Side-chain choices for a nanobody against the Lon proteolytic domain

The surface this nanobody covers lies on the proteolytic domain of Lon protease from Halothermothrix orenii. It combines acidic stretches of helix, loops with accessible backbone groups, and a hydrophobic patch on neighbouring strands. All structures and outcomes here are computed, and none comes from an experiment.

Target sequence: KDRVGVATGMAYTQTGGDILDIEVAVVPGKGKLTLTGSLGDVMKESARAALSYIRSKQEELGLSDNFHEEYDLHVHVPKGATPKDGPSAGITIASAIASALTGQPVKGKYAMTGEVTLRGRVLPVGGIKTKIMAARRAGLKDIIMPEENKKDFEEIPVKIKKDIRVNFVNHMDQVLDLILGG

Starting nanobody: QVQLQESGGGLVQPGSSLRLSCAASGFSFKYRAMHWVRQAPGKGPEWVSIIGNSDGDTNYATSVKGRFSISRDNPSKTLYLQMNSLRPEDSAVYYCARSRSLYDKNFRLVYILDYRGQGTQVTVSS

A model of the two together, with the target as the first chain:
């Protein structure tokens, strides 16, 4: 289901793979990024990189000049009872931020994973097989993952990959094209 | 620099159809919500329709809903307005317009039209 400010990530935890709907809300403030959901330091830095990338796209996305000074962004990564860390939610966080700030819904058919850098590069992540299995259990067949993880996907047994459509990306611009641009 | 160039207007009879085009350049068309606005002689501008980043994200003024259809082709950076069952009151200069998003004092997301083209004249008369 297409929603504004919500993007669907694939996670790997101690209990296996899971689907996480990352939520972004705009609240009163002075440009602060607030993060909740029992996040470790690596994931917090990943969220800041995602925000930096989105700020670099301000003109392209048509965002107001005042968004970084007049309100806060609150990013919530659910299942707060389970500690979460690592960079693999980067493109998911960036997608949710872009959606919240533009008012354009994220296409809900996508499940995604990948690290994003300040300049928008999408870097490979771990746990691809487990993440694909989680997406499959949730009925999500359209996947966005790093191009450099293509080898990891190809090593997954055919029965697990059946009916899965993967979009391999190396830049966050490609992710935005899929989820917002069509 | 941003350019929006409308075309496809003309003189038609009531009940006719017409398709307007808007060629965009100088910005990332695919990421911008786009609008049609019209202005009849002696009247203020009237918002007609919006399309988000994809064809399925549309809305219309009540005066045209069911008769007009907005669409876009992102590879060609072109916005369209299909106008069916045209009426004399649809006569106006039609403008395509780009929007910018912002959050207002009540933290509601609103769109501001930040650029529009020169317009194309549509005249519906018997």
């Amino acid at each position: 289901k297409d929603r504004v400010g919500v993007a669907t990530g694939m996670a790997y935890t101690q209990t296996g793979g899971d689907i996480l709907d990352i939520e972004v809300a705009v609240v009163p403030g002075k440009g602060k990024l607030t993060l909740t959901g029992s996040l470790g330091d690596v994931m917090k830095e990943s969220a800041r990189a995602a925000l930096s990338y989105i700020r670099s796209k301000q003109e392209e996305l048509g965002l107001s000049d005042n968004f970084h000074e007049e309100y806060d962004l609150h990013v919530h990564v659910p299942k707060g009872a389970t500690p979460k860390d690592g960079p693999s939610a980067g493109i998911t966080i960036a997608s949710a931020i872009a959606s919240a700030l533009t008012g354009q819904p994220v296409k809900g058919k996508y499940a995604m994973t990948g690290e994003v850098t300040l300049r928008g590069r999408v870097l490979p992540v771990g746990g691809i097989k487990t993440k694909i299995m989680a997406a499959r259990r949730a009925g999500l067949k359209d996947i966005i993952m790093p191009e450099e993880n293509k080898k990891d996907f190809e090593e997954i047994p055919v029965k697990i990959k059946k009916d899965i459509r993967v979009n391999f990306v190396n830049h966050m611009d490609q992710v935005l094209d899929l989820i917002l641009g069509g | 620099q941003v350019q929006l160039q409308e075309s496809g207007g003309g003189l038609v009879q009531p009940g006719s159809s017409l398709r307007l085009s808007c060629a965009a350049s100088g910005f990332s068309f695919k990421y911008r919500a786009m609008h049609w606005v019209r202005q009849a002689p002696g009247k203020g501008p009237e918002w007609v329709s919006i399309i988000g980043n994809s064809d399925g994200d549309t809305n219309y003024a009540t005066s045209v809903k069911g008769r007009f259809s907005i669409s876009r082709d992102n590879p060609s950076k072109t916005l369209y307005l299909q106008m069916n069952s045209l009426r004399p009151e649809d006569s106006a200069v039609y403008y395509c317009a780009r929007s910018r998003s912002l959050y207002d004092k009540n933290f509601r997301l609103v769109y501001i039209l930040d650029y529009r083209g020169q317009g194309t004249q549509v005249t519906v008369s018997s």

Numbering runs sequentially along each chain, without an antibody scheme. Each design is built on the running best, initially the starting nanobody, and compared with it.

The first edit is Asn53Asp in CDR2, where the asparagine rests against target Gln104 and Leu180 and hydrogen-bonds to both. The predicted interaction suffers badly. The variant has no reliable placement, but a negative charge may be unwelcome beside the backbone carbonyl of target Leu180.

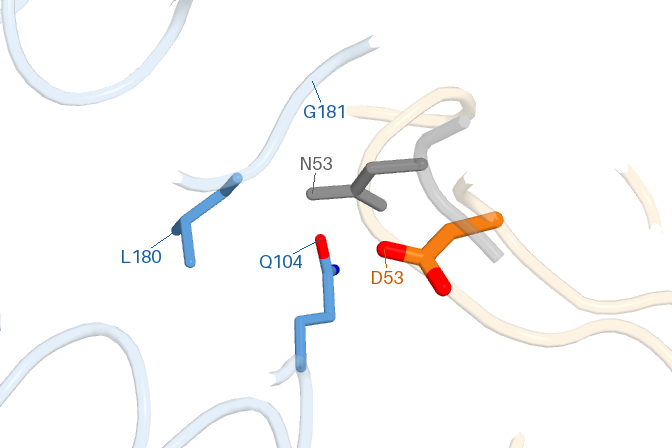
Asn53Asp near target Gln104, Leu180 and Gly181, with the old side chain gray, the new one orange and target residues blue. In every panel, a dashed line is a polar contact in that particular model; the description keeps to bonds found in a majority of the models.

Asn53Pro+Tyr111Leu changes that asparagine along with a CDR3 tyrosine that hydrogen-bonds to target Gln104 and the Thr102 backbone. When both are applied, contact with the target is expected to weaken. Pro53 still touches target Gln104, but Leu111 makes no lasting contact. Both positions lose their hydrogen bonds, so either could be responsible.

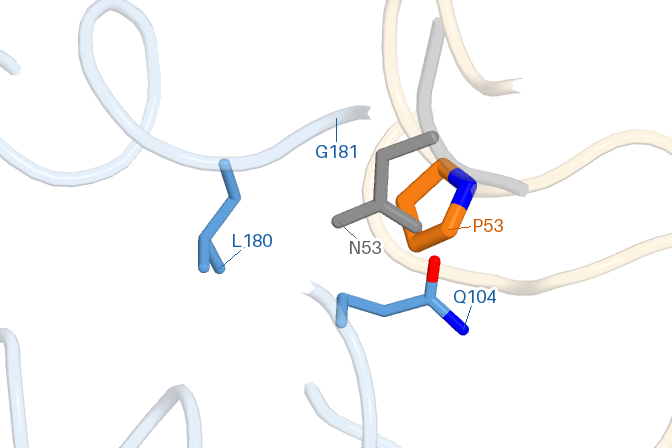
Asn53Pro beside target Gln104, Leu180 and Gly181.

Arg32Phe replaces a CDR1 arginine that hydrogen-bonds to the target's Glu59 backbone and lies against Leu61 and Gly62. Swap it in and the nanobody ends up a far weaker predicted binder. No dependable complex emerges, perhaps because phenylalanine offers neither a side-chain hydrogen-bond donor nor a positive charge to this acidic stretch.

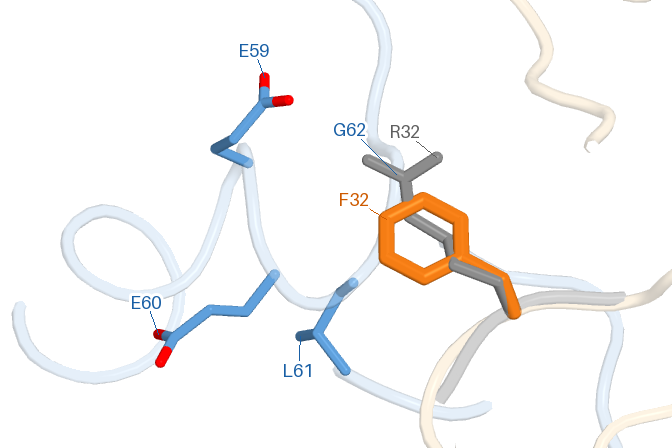
Arg32Phe overlaid on the earlier design's pose, with target Glu59 through Gly62.

Tyr31Asn+Phe107Tyr alters two aromatics. Tyr31 in CDR1 sits among target Glu60, Leu61, Leu176 and Asp177, hydrogen-bonding to Asp177 and the Asp173 backbone, while Phe107 in CDR3 covers target Val27, Pro28 and Tyr71. The modelled interaction suffers heavily, and the binding geometry becomes uncertain. Losing the well-surrounded ring at 31 is a plausible cause, though the edits are not separated.

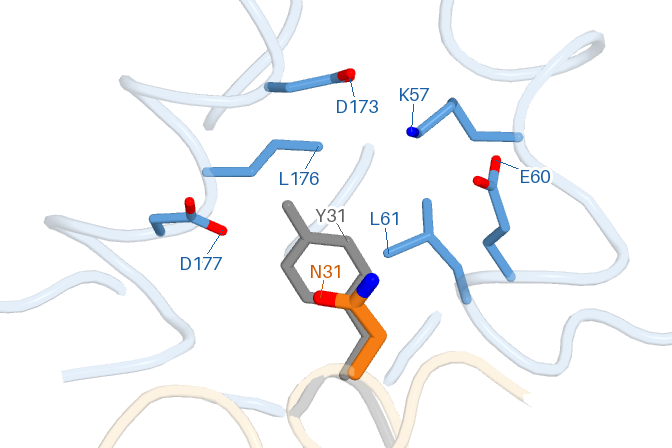
Tyr31Asn overlaid on the earlier design's pose, near target Glu60, Leu61, Leu176 and Asp177.

Asp57Tyr changes a CDR2 aspartate that only grazes target Gln104 and Pro105. With this edit, computed contact with the target strengthens, and the design becomes the running best. Tyr57 settles against target Pro105, and binder Ser101 and Leu102 gain contacts with target Ser64. Aromatic rings pair well with proline, which probably helps here.

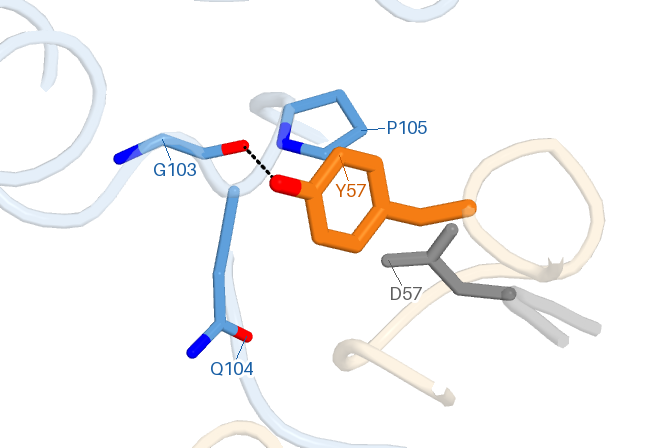
Asp57Tyr with target Gly103, Gln104 and Pro105.

Ser28Lys replaces a CDR1 serine resting on target Glu60. The variant is predicted to bind much like the running best and is not kept. The lysine merely brushes target Glu60 and Asp177, apparently without forming a stable charge pair.

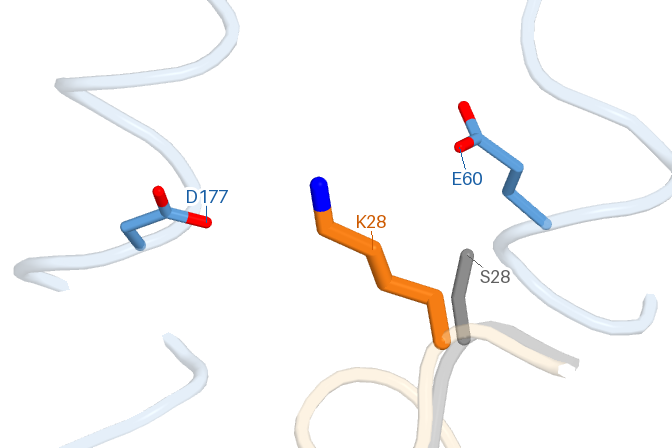
Ser28Lys with target Glu60 and Asp177.

Asp104Asn neutralizes a CDR3 residue in marginal contact with target Tyr71. The predicted interaction is essentially unaffected, so the aspartate stays. Asn104 hydrogen-bonds to that tyrosine through its own backbone, which may be why the side chain matters little.

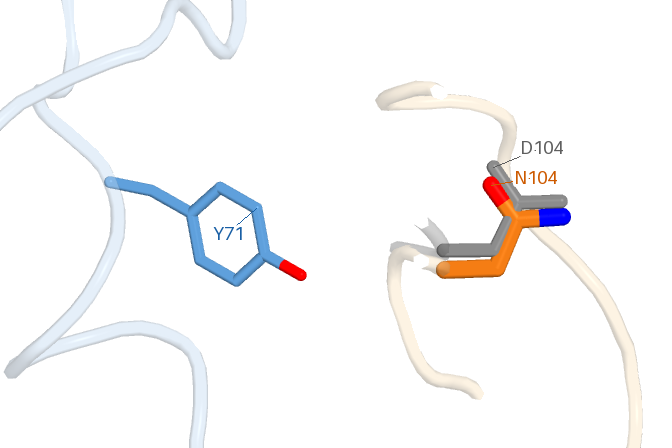
Asp104Asn beside target Tyr71.

Tyr57Asp+Lys105Gln removes the ring lying on target Pro105 and changes a CDR3 lysine with no regular partner. When the pair is applied, contact is expected to weaken. Asp57 again hardly reaches the target, and Gln105 finds no partner either. The earlier single edit at 57 suggests that losing the tyrosine is enough to explain this.

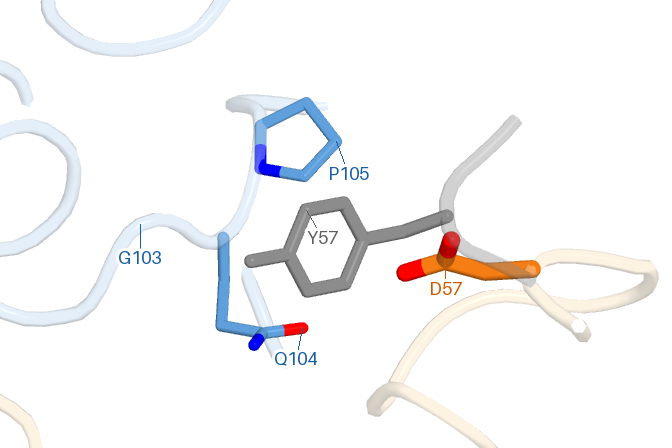
Tyr57Asp with target Gly103, Gln104 and Pro105.

Ser101Leu changes a CDR3 serine that pairs backbone to backbone with target Gly62 and Ser64, hydrogen-bonds to the target's Leu101 backbone and touches its Thr102. Swap in leucine and predicted binding is far weaker. The nanobody cannot be placed with confidence, and the likely trouble is a bulky nonpolar group in a tight, polar spot.

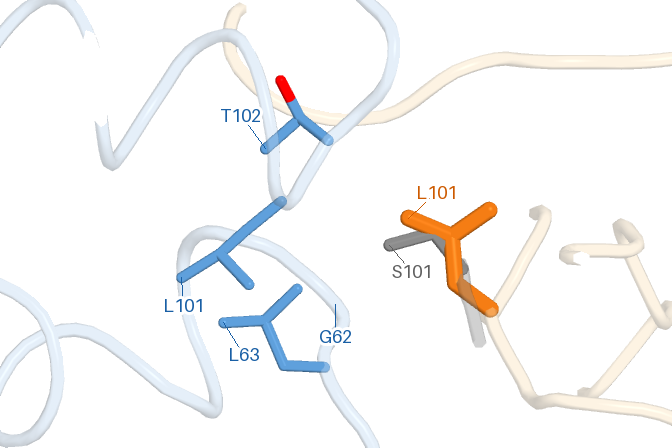
Ser101Leu among target Gly62, Leu63, Leu101 and Thr102.

Arg100Thr shortens the neighbouring CDR3 residue, which lies against target Gly62. The modelled interaction suffers greatly. Thr100 hydrogen-bonds to the target's Leu101 backbone, but binder Ser101 and Tyr103 each lose a hydrogen bond, to target Ser64 and Tyr71 respectively. The arginine may help seat the whole loop.

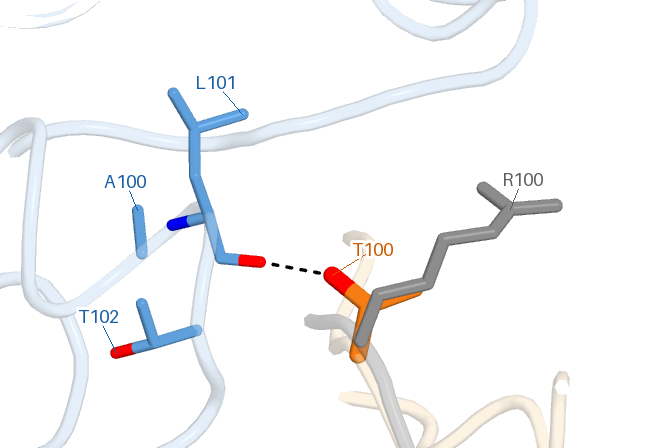
Arg100Thr, with the old binder overlaid on the new pose, near target Ala100, Leu101 and Thr102.

Arg32Tyr returns to the arginine that meets target Gly62 and the Glu59 backbone. With tyrosine there, contact is predicted to weaken. Tyr32 keeps both contacts, and its hydroxyl may explain the milder drop than with phenylalanine. It still lacks the charge, and the contacts of binder Lys30 and Tyr31 around target Asp177 are disturbed.

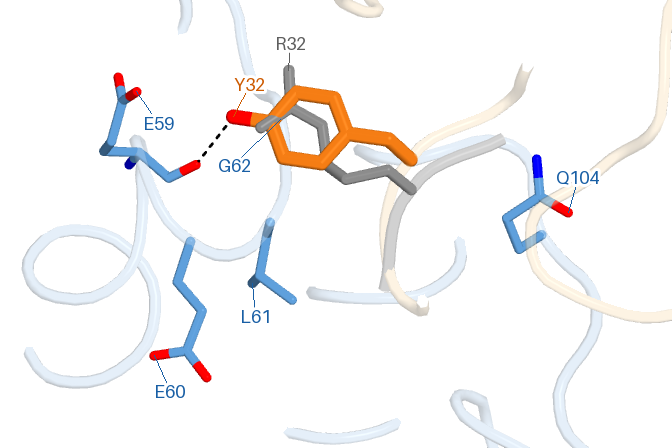
Arg32Tyr with target Glu59 through Gly62 and Gln104.

Tyr111Arg replaces the CDR3 tyrosine bonded to the target's Thr102 backbone. The nanobody ends up a much weaker binder in the prediction. Arg111 keeps that bond, while binder Ser101 loses one to target Ser64. These contacts do not really account for so large a drop.

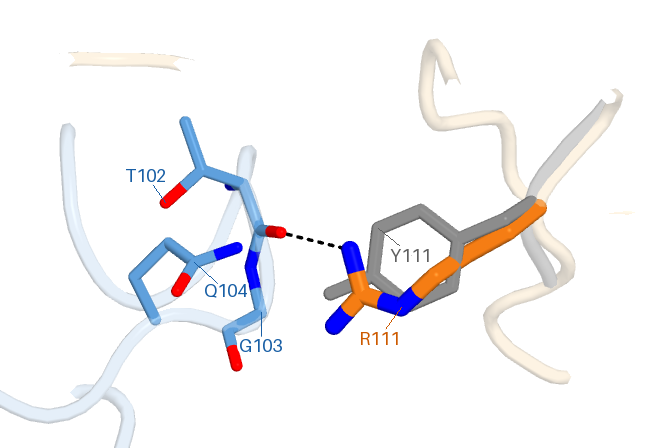
Tyr111Arg beside target Thr102, Gly103 and Gln104.

Arg32Ala trims the side chain that reaches target Glu59 and Gly62 to a methyl group. The computed interaction suffers severely. Ala32 has no persistent contact, and binder Ser101 and Leu102 each lose a contact with target Ser64. This position seems to need both reach and a hydrogen-bond donor, ideally a charged one.

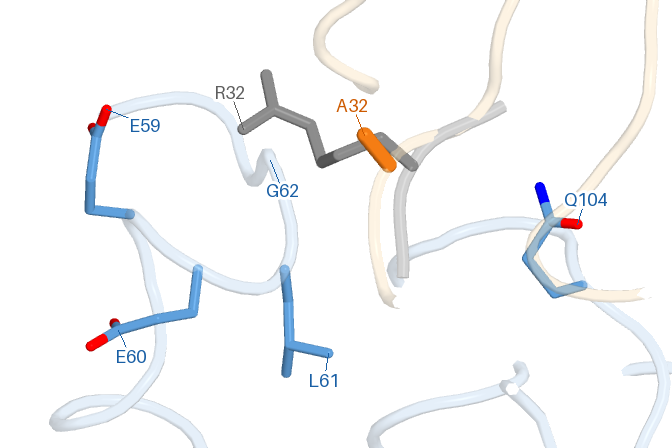
Arg32Ala with target Glu59 through Gly62 and Gln104.

Ala33Gln+Arg98Lys changes two lightly engaged residues, one in CDR1 near target Gln104 and one in CDR3 near target Glu59. When both are applied, modelled contact weakens. Gln33 gains contacts with target Gln104 and the Thr102 backbone, but Lys98 has no steady partner, and binder Lys30 and Ser101 lose contacts. Either crowding by glutamine or loss of the arginine could be the cause.

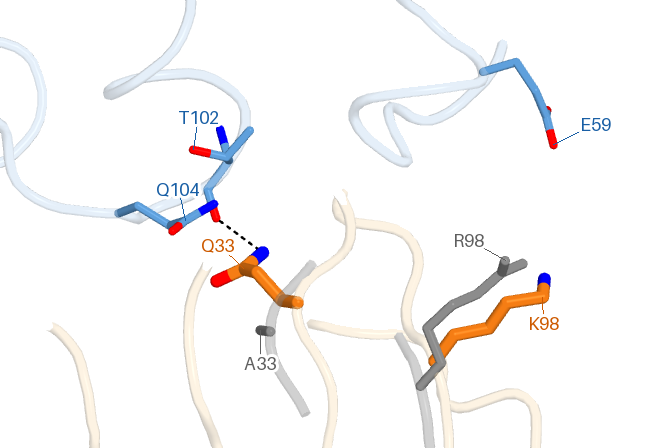
Ala33Gln+Arg98Lys with target Glu59, Thr102 and Gln104.

Ala33Val+Leu102Arg changes the same alanine near target Gln104, plus a CDR3 leucine resting on target Ser64. Swap these in and the nanobody is a stronger predicted binder, making this the running best. Val33 fits against target Gln104, while Arg102 skims target Ser64, Glu70 and Tyr71. Modest extra packing and a positive charge near a glutamate could each contribute, but neither is tested alone.

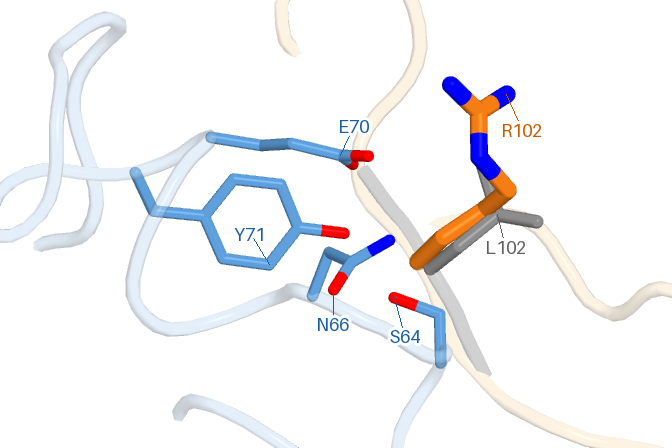
Leu102Arg near target Ser64, Asn66, Glu70 and Tyr71.

Asn53Ala removes the amide from the CDR2 residue that touches and hydrogen-bonds to target Gln104 and Leu180. The predicted interaction benefits, and the edit is carried forward. Ala53 keeps its backbone bond to target Gln104 and still touches Leu180, while binder Ser54 takes over the bond to the Leu180 backbone and meets target Gly181. A small neutral residue probably lets the loop settle, without aspartate's charge or proline's backbone restrictions.

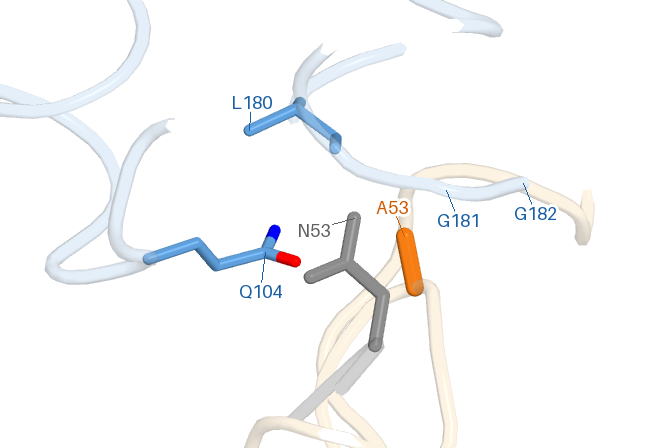
Asn53Ala with target Gln104, Leu180, Gly181 and Gly182.

Lys30Arg+Tyr111Thr changes a CDR1 lysine salt-bridged to target Asp177 and the tyrosine bonded to the target's Thr102 backbone. With both in place, contact is expected to weaken sharply, so neither is kept. Arg30 pairs with target Asp173 instead but comes close to the target's positively charged Lys57, and Thr111 has no lasting contact. Repulsion, the missing tyrosine or both may be at work.

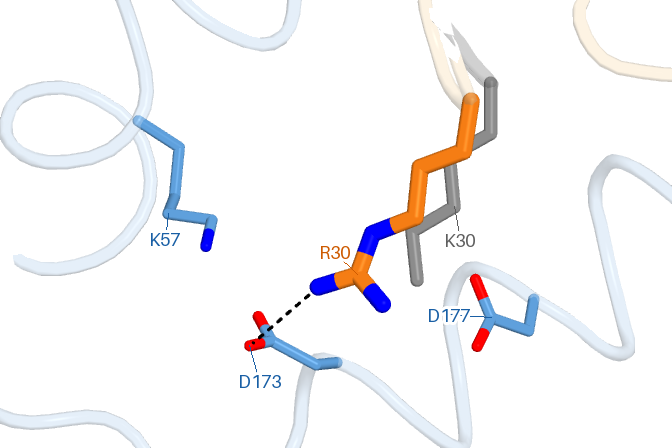
Lys30Arg near target Lys57, Asp173 and Asp177.

The best design overall carries Ala33Val+Asn53Ala+Asp57Tyr+Leu102Arg. It is predicted to bind far better than the start, with a confidently modelled interface.

Its sequence: QVQLQESGGGLVQPGSSLRLSCAASGFSFKYRVMHWVRQAPGKGPEWVSIIGASDGYTNYATSVKGRFSISRDNPSKTLYLQMNSLRPEDSAVYYCARSRSRYDKNFRLVYILDYRGQGTQVTVSS

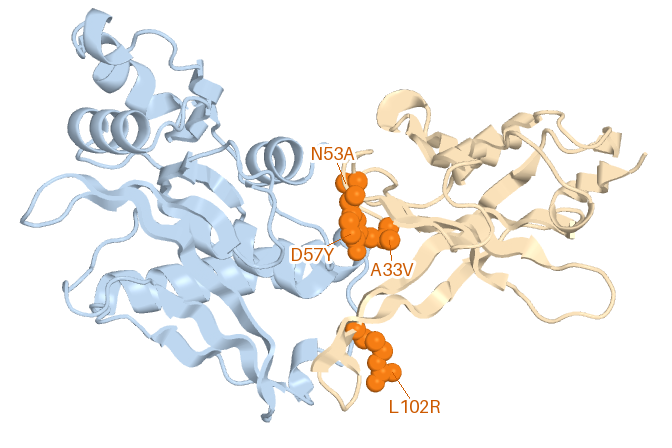
The whole final complex, with the target pale blue, the binder pale orange and side chains that differ from the start as orange spheres.

For this target, the predictions favor positive charges that actually reach its acidic residues. In the final model, binder Arg32, Arg98 and Arg100 pair with target Glu59, Lys30 with target Asp177, and Arg102 with target Glu70. Single edits support keeping arginine at 32 and 100, a small polar serine at 101, and tyrosine at 57 and 111. Binder Tyr31 spans two target helices, and Tyr103 and Phe107 cover the hydrophobic strand patch, though none of these three is changed alone.

Beside target Gln104, the predictions favor compact neutral side chains: alanine at binder position 53 and, less certainly, valine at 33. They argue against aspartate at 53, leucine-sized bulk at 101, uncharged replacements at 32 or 100, and giving up the tyrosine at 111. A new hydrogen bond at the edited position is not enough to improve predicted binding, so check what happens to the rest of the interface, especially where CDR3 meets target Ser64.